# Substitutions in a minibinder against a DUF6306 domain-containing protein

A lone cysteine lay among the alanines, leucines and arginines of a largely helical surface on the target, a DUF6306 domain-containing protein from Pseudomonadota.

Target sequence: MNDTKHELVATLNELLEAERAGARVTLETARQAHHPAIVELMQYIQHDEARWCAMLLRQIRELGGTASPRMGAFYEKAMAIDDIAERITFLNRGQGWVVRKLRELIPKVEDASLSADLHHMLSSHVANISLANATDARALSDTAP

The binder, 63 residues long, met this surface mainly through its second and third helices.

Starting binder sequence: MTLIEQLEQVRAAEDPYKALLENQSKLADDDFDVVAELQDALSKLSTREDRVKATEEMIKRVQ

Computed backbone of the complex, before any changes:
Amino acid sequence: MNDTKHELVATLNELLEAERAGARVTLETARQAHHPAIVELMQYIQHDEARWCAMLLRQIRELGGTASPRMGAFYEKAMAIDDIAERITFLNRGQGWVVRKLRELIPKVEDASLSADLHHMLSSHVANISLANATDARALSDTAP
Amino acid sequence: MTLIEQLEQVRAAEDPYKALLENQSKLADDDFDVVAELQDALSKLSTREDRVKATEEMIKRVQ
Repeated sequence: MNDTKHELVATLNELLEAERAGARVTLETARQAHHPAIVELMQYIQHDEARWCAMLLRQIRELGGTASPRMGAFYEKAMAIDDIAERITFLNRGQGWVVRKLRELIPKVEDASLSADLHHMLSSHVANISLANATDARALSDTAP
Repeated sequence: MTLIEQLEQVRAAEDPYKALLENQSKLADDDFDVVAELQDALSKLSTREDRVKATEEMIKRVQ
């Protein structure tokens, strides 16, 4: 595997670690939350992040790379936040990091299949950030069902 | 419960996709990739029969 492929695989693995962590955070947060709208938001984002984990695993294999086995550091940091609304805010910051990484990565990608997948991932993360903001978990948590 | 045992429960369920989603919190961290791949595959399938087949294929892959 040449240096360019090696660098690309390393970046895809950083994204994979982040998505793996986010999928676990949202899964566990959905089980802890009380308000149905927060549960639904967490389940939706969890489904989406699992989809991007699957895509990243496939693309890494296509490049001849090896998938990182690590749960990204984001997981431990997010789960250390006991307040659900605060944890969701922290999750949204993590989604922002993914958006920035994707915007930096996409212009460097020549493979059409990978480029298309990364654009879909980017668009989905932008939409999820907006959805989380609109849900306003703080207000819902204060009025709990 | 082991990954294989949980995947066998998913295969046997009336709705394998729903069963997979409900059981994920019981899995070890090492199993997340397998579960994520199966979750994505099942989300793209529309019949119980196809979902059972995909689950069986995953079981074979991880054995």

All structures and binding outcomes described here were computed rather than measured. Each round altered the baseline, the best design up to that point, and was compared with it.

## Round 1: S to H at position 25

Histidine replaced S25 in helix 2, which hydrogen-bonded to target R31 and rested against it. Predicted affinity increased greatly, and the variant became the baseline. H25 kept both interactions, although the backbones of binder L21 and E22 lost their hydrogen bonds to that arginine. The ring may have offered the arginine a broader surface than serine could.

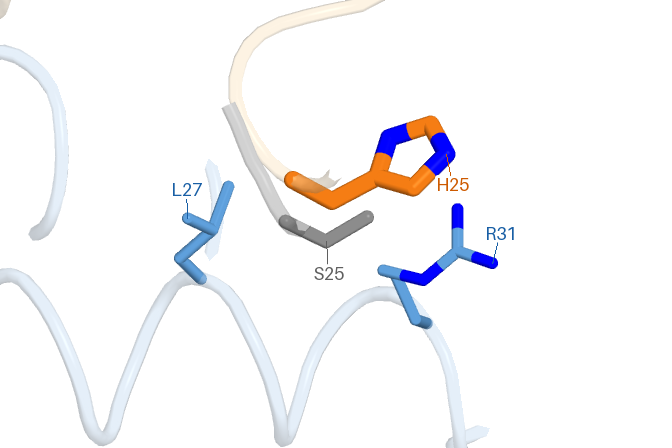
S to H at position 25, with the old side chain gray, the new one orange, and target L27 and R31 blue. Each close-up shows one of several predicted models, with close polar atoms joined by dashes; the text follows the consensus of the predictions, so the two can differ.

## Round 2: Q to N at position 39

Q39 in helix 3, hydrogen-bonded to target Q46, was shortened to asparagine. The variant ranked far lower and was dropped. No reliable complex was modelled, so the cause remained uncertain, but an amide one methylene shorter may have failed to reach its partner.

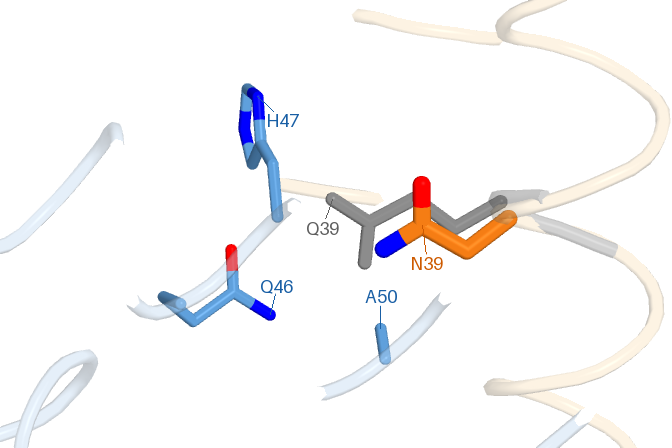
Q to N at position 39, with target Q46, H47 and A50.

## Round 3: A to L at position 36

Leucine replaced A36, a helix 3 residue touching only target A50. The design outperformed the baseline in silico and succeeded it. L36 reached target A23 and C53 as well as A50, probably filling a nonpolar hollow that a methyl group had left open.

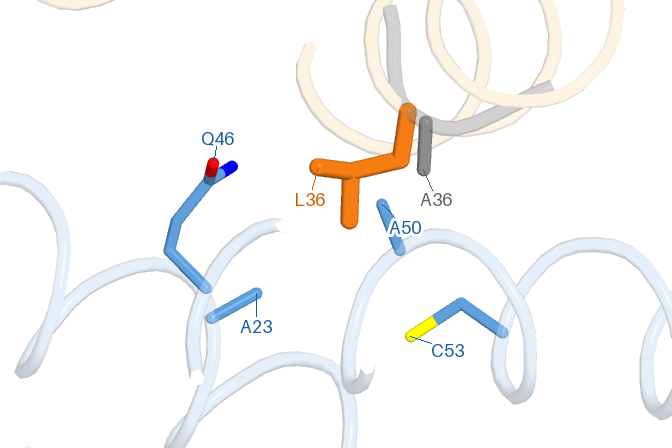
A to L at position 36, with target A23, Q46, A50 and C53.

## Round 4: D to K at position 30

D30 in helix 3, which had no stable contact with the target, became lysine. Predicted affinity was essentially unchanged, and the baseline stood. K30 found no partner either, which may explain why reversing the charge mattered so little.

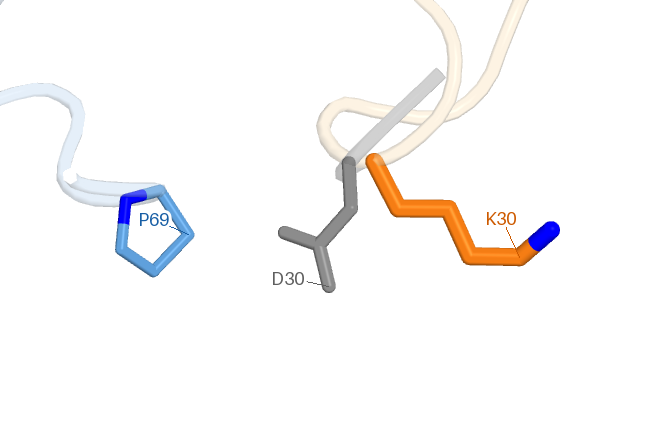
D to K at position 30, with target P69.

## Round 5: H to W at position 25 and Q to Y at position 39

Tryptophan replaced H25, which lay against target L27 and hydrogen-bonded to R31, while tyrosine replaced Q39, which engaged target Q46 and A50. By the model, this variant was far less likely to bind, and it was discarded. It could not be placed on the target with confidence. Either larger ring might have crowded the interface, but their effects were not separated.

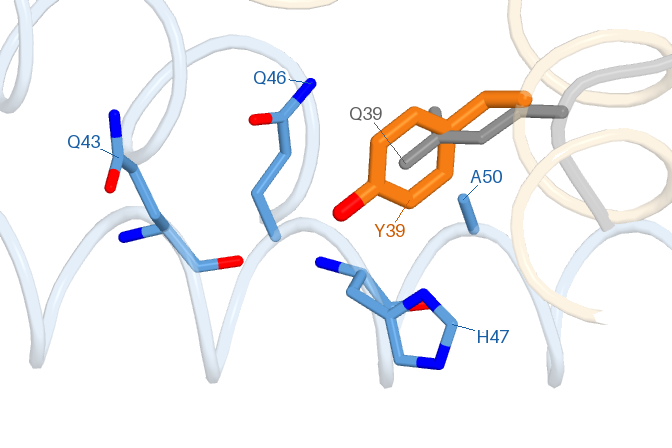
Q to Y at position 39, with target Q43, Q46, H47 and A50.

## Round 6: D to Y at position 33

D33 in helix 3 formed a salt bridge with target R20 and touched L57. With tyrosine there, the design underperformed severely in silico and was set aside. Y33 leaned on target R20 and P69, and new contacts appeared elsewhere, but these apparently did not repay the lost charge pairing.

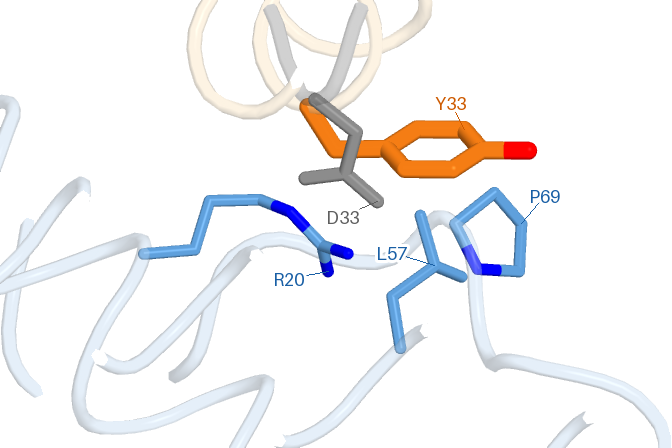
D to Y at position 33, with target R20, L57 and P69.

## Round 7: D to W at position 33

The same aspartate, paired with target R20, was next changed to tryptophan. Predicted affinity decreased, so D33 stayed. W33 also lay against target R20 and P69, while binder Q24, Q39 and D40 each lost a contact and H25 and F32 gained some. Both aromatic variants suggested that this arginine was better met by a carboxylate than by a ring.

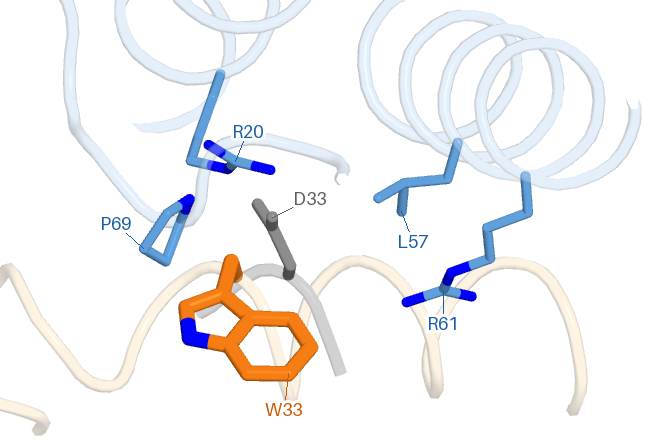
D to W at position 33, with target R20, L57, R61 and P69.

## Round 8: L to E at position 27

Glutamate replaced the binder's L27, a loop residue that only grazed target R24. The variant ranked lower and was not kept. E27 formed no salt bridge with that arginine, and binder Q24 and H25 lost contacts with target Q46 and L27, respectively. The charge may have unsettled the loop and adjoining helix.

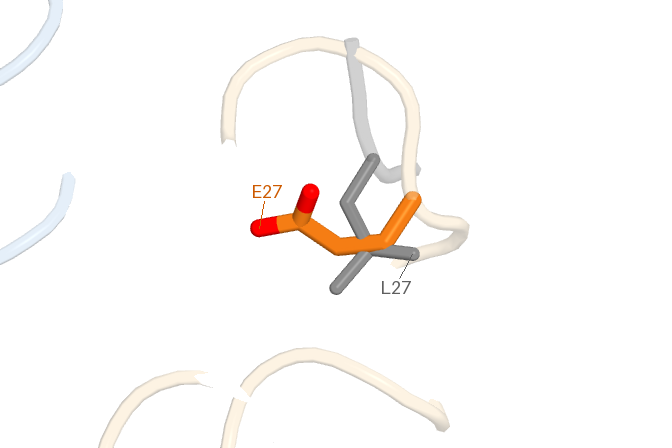
L to E at position 27, with no target residue close enough to draw.

## Round 9: F to W at position 32 and L to I at position 36

In helix 3, F32 covered target A23, R24 and L27, and L36 met target A23, A50 and C53. Changing them to tryptophan and isoleucine sharply decreased predicted affinity, leaving the baseline in place. Neither new residue touched target A23, and W32 now reached R20. A poorer fit to the nonpolar patch seemed likely, though neither substitution could be blamed individually.

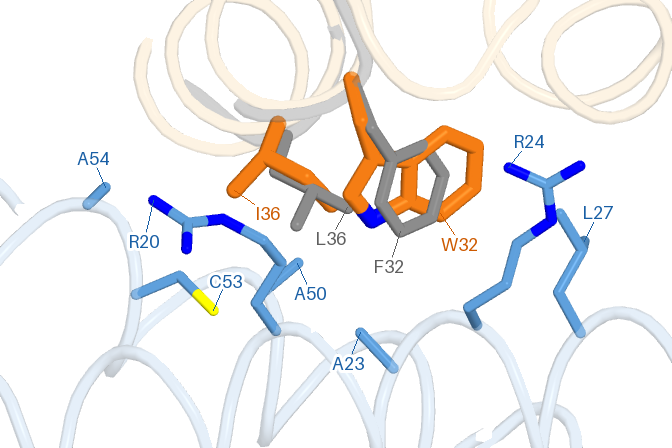
F to W at position 32 and L to I at position 36, with target residues including R20, A23, A50 and C53.

## Round 10: E to F at position 37

Phenylalanine replaced E37 in helix 3, which lay along target A54 and L57 and formed a salt bridge with target R61. The design ranked far below the baseline and was dropped. F37 kept the nonpolar contacts without the bridge. Either the lost charge or a rigid ring beside the arginine could have been responsible.

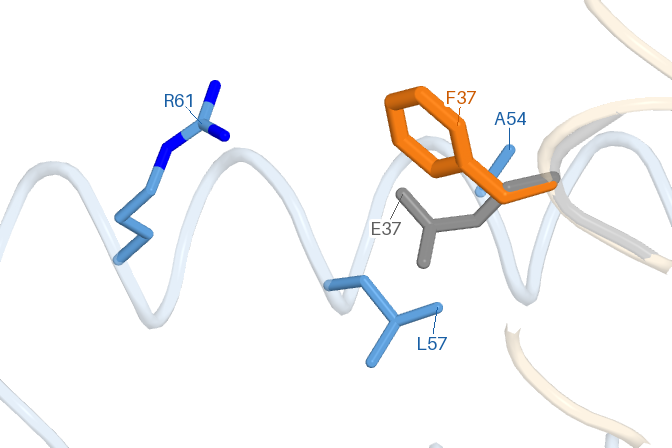
E to F at position 37, with target A54, L57 and R61.

## Round 11: Q to L at position 6 and L to V at position 27

Q6 in helix 1, with no lasting target contact, became leucine, and the binder's L27, which brushed target R24, became valine. The pair outperformed the baseline in silico, and both were carried forward. V27 made a backbone hydrogen bond to target R24, L6 stayed out of contact, and binder Q24 lost its bond to target Q46. Valine may have repositioned the loop, or leucine favored the helix; neither was tested alone.

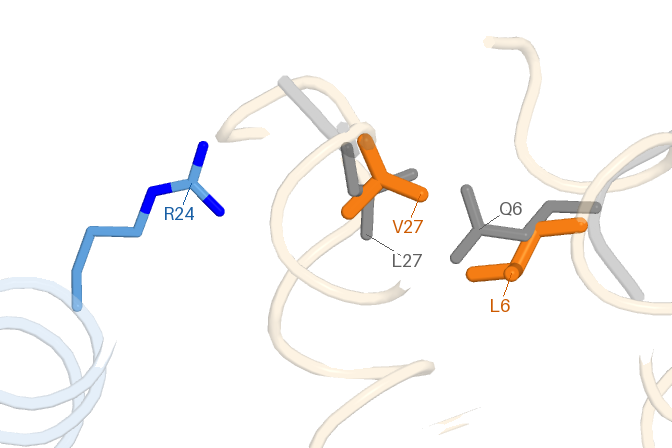
L to V at position 27 and Q to L at position 6, with target R24.

## Round 12: F to N at position 32 and S to M at position 43

Asparagine replaced F32, which covered target A23, R24 and L27, and methionine replaced S43, a helix 3 residue scarcely reaching target H47. The model rated the variant far less likely to bind, and it was abandoned. N32 hydrogen-bonded to target R24 and M43 met H47, but binder H25, V27 and D29 lost contacts. Removing the aromatic surface was a plausible cause, although it was not isolated.

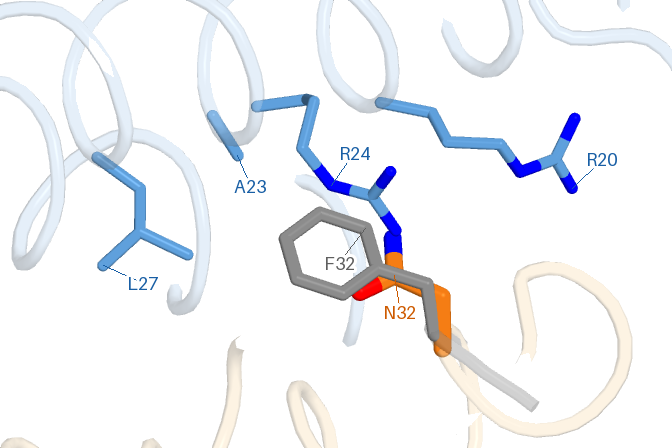
F to N at position 32, with target R20, A23, R24 and L27.

## Round 13: Q to K at position 24

Binder Q24 in helix 2, resting on target L27, became lysine. The variant ranked level with the baseline, which was retained. K24 kept that contact and added a hydrogen bond to target Q46, perhaps worth little in competition with water.

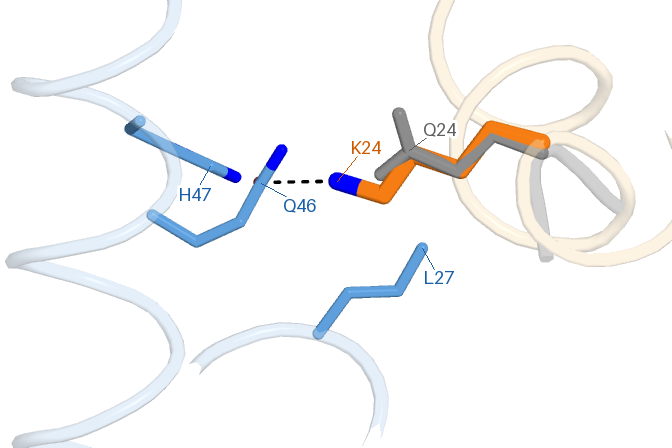
Q to K at position 24, with target L27, Q46 and H47.

## Round 14: Y to E at position 17

Glutamate replaced Y17 in helix 2, a hydrogen-bond partner of target H47. Predicted affinity hardly moved, and tyrosine stayed. E17 made no persistent contact, but binder Q39 gained a hydrogen bond to the histidine, possibly compensating.

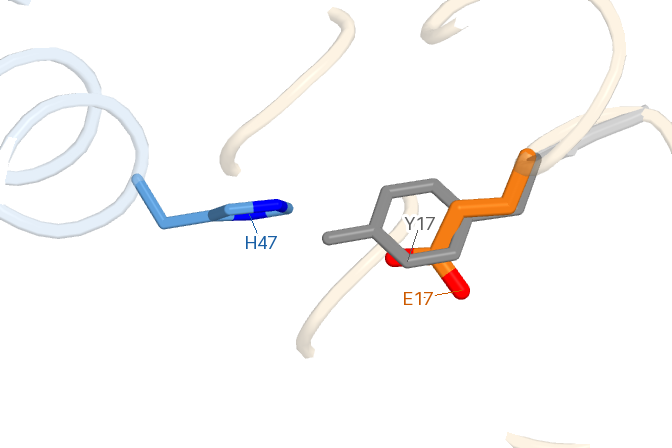
Y to E at position 17, with target H47.

## Round 15: L to A at position 36

L36, seated against target A23, A50 and C53, was returned to alanine. The reversion underperformed in silico and was rejected. A36 touched only target A50, and binder V27, D29 and F32 each lost a contact, suggesting that leucine also helped seat its neighbors.

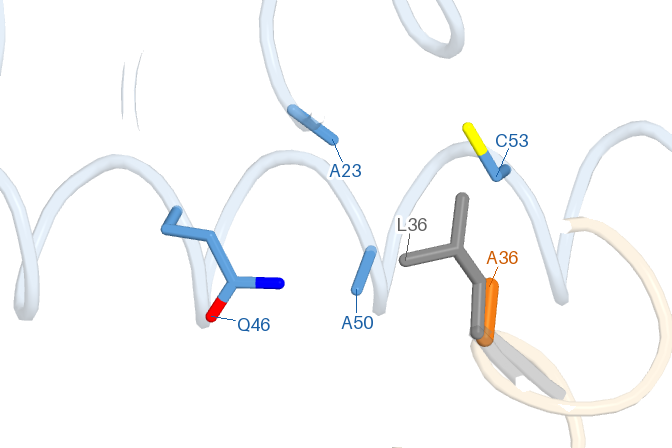
L to A at position 36, with target A23, Q46, A50 and C53.

## Round 16: Q to E at position 39

Q39, bonded to target Q46 and touching A50, became the similarly sized glutamate. Predicted affinity decreased, and glutamine was kept. E39 preserved both contacts, so they did not explain the result. Partly burying a charge may have been costly.

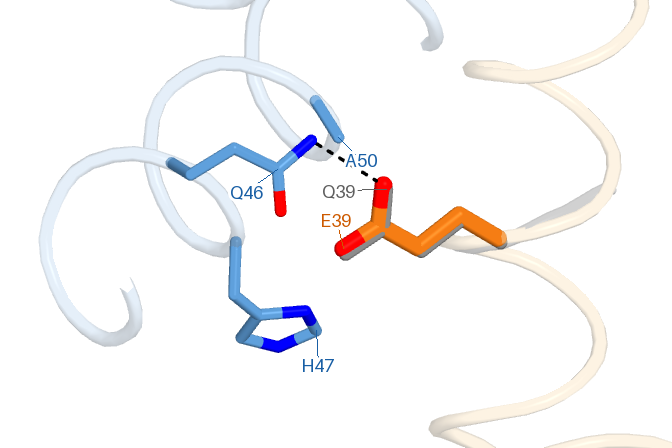
Q to E at position 39, with target Q46, H47 and A50.

## Round 17: D to K at position 30 and S to T at position 46

D30 and the loop residue S46, neither in regular contact with the target, became lysine and threonine. The design performed much like the baseline in silico and was not adopted. Both new residues remained unengaged, consistent with positions outside the interface.

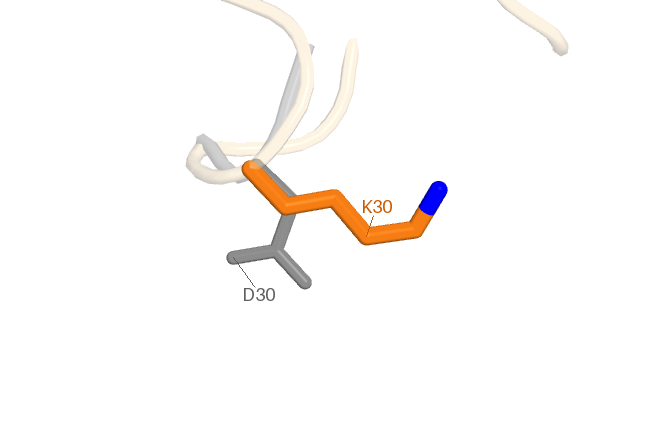
D to K at position 30, with no target residue near enough to show.

## Round 18: E to V at position 37

Valine replaced E37, which touched target A54 and L57 and paired with target R61. The ranking was about the same, and the baseline held. V37 touched only target A54. The salt bridge therefore appeared dispensable, making bulk or shape the likelier reason for phenylalanine's penalty.

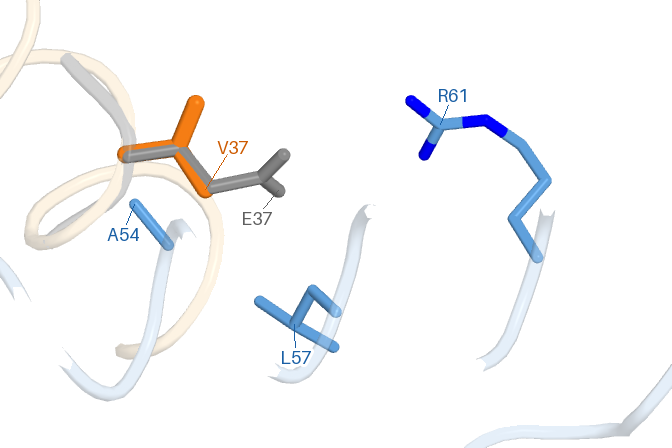
E to V at position 37, with target A54, L57 and R61.

## Round 19: D to A at position 29

D29 in helix 3, which formed a salt bridge with target R24 and touched M71, was trimmed to alanine. By the model, binding was about as likely as before, and the baseline remained. Both contacts vanished, along with the backbone bond from binder V27 to target R24. The contacts did not explain this tolerance.

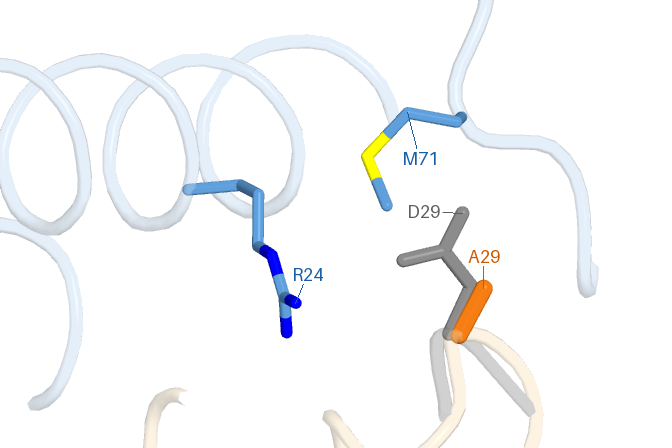
D to A at position 29, with target R24 and M71.

## The final design and the target's preferences

The best design came from round 11 and ranked far higher than the start, with a confidently predicted interface. It carried Q to L at position 6, S to H at position 25, L to V at position 27 and A to L at position 36.

Final binder sequence: MTLIELLEQVRAAEDPYKALLENQHKVADDDFDVVLELQDALSKLSTREDRVKATEEMIKRVQ

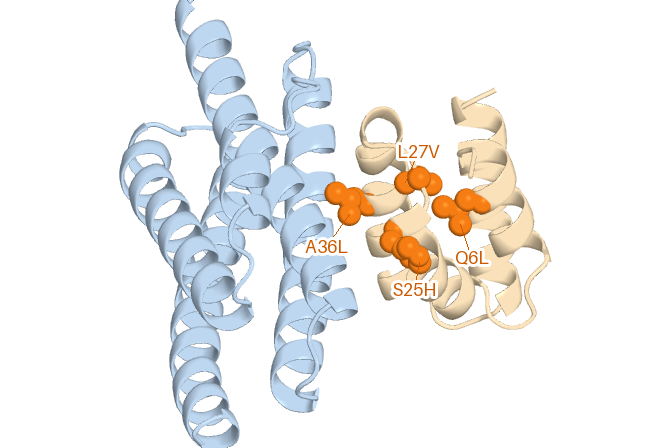
The final complex, with the target pale blue, the binder pale orange and side chains differing from the start as orange spheres.

The predictions favored a nonpolar center, with leucine at position 36 against target A23, A50 and C53. Phenylalanine at 32 probably belonged beside it, though it was only varied in paired substitutions. Around this center, they favored histidine at 25 against target R31, aspartate at 33 facing target R20, and neutral glutamine at 39 reaching target Q46. Valine at 27 and leucine at 6 were favored as a pair.

Binder positions 17, 24, 29, 30 and 46 tolerated the substitutions tried, and 37 accepted valine, so salt bridges did not all carry equal weight. The predictions argued against aromatic rings at 33 or 37, alanine at 36, glutamate at 27, and a shorter or acidic side chain at 39.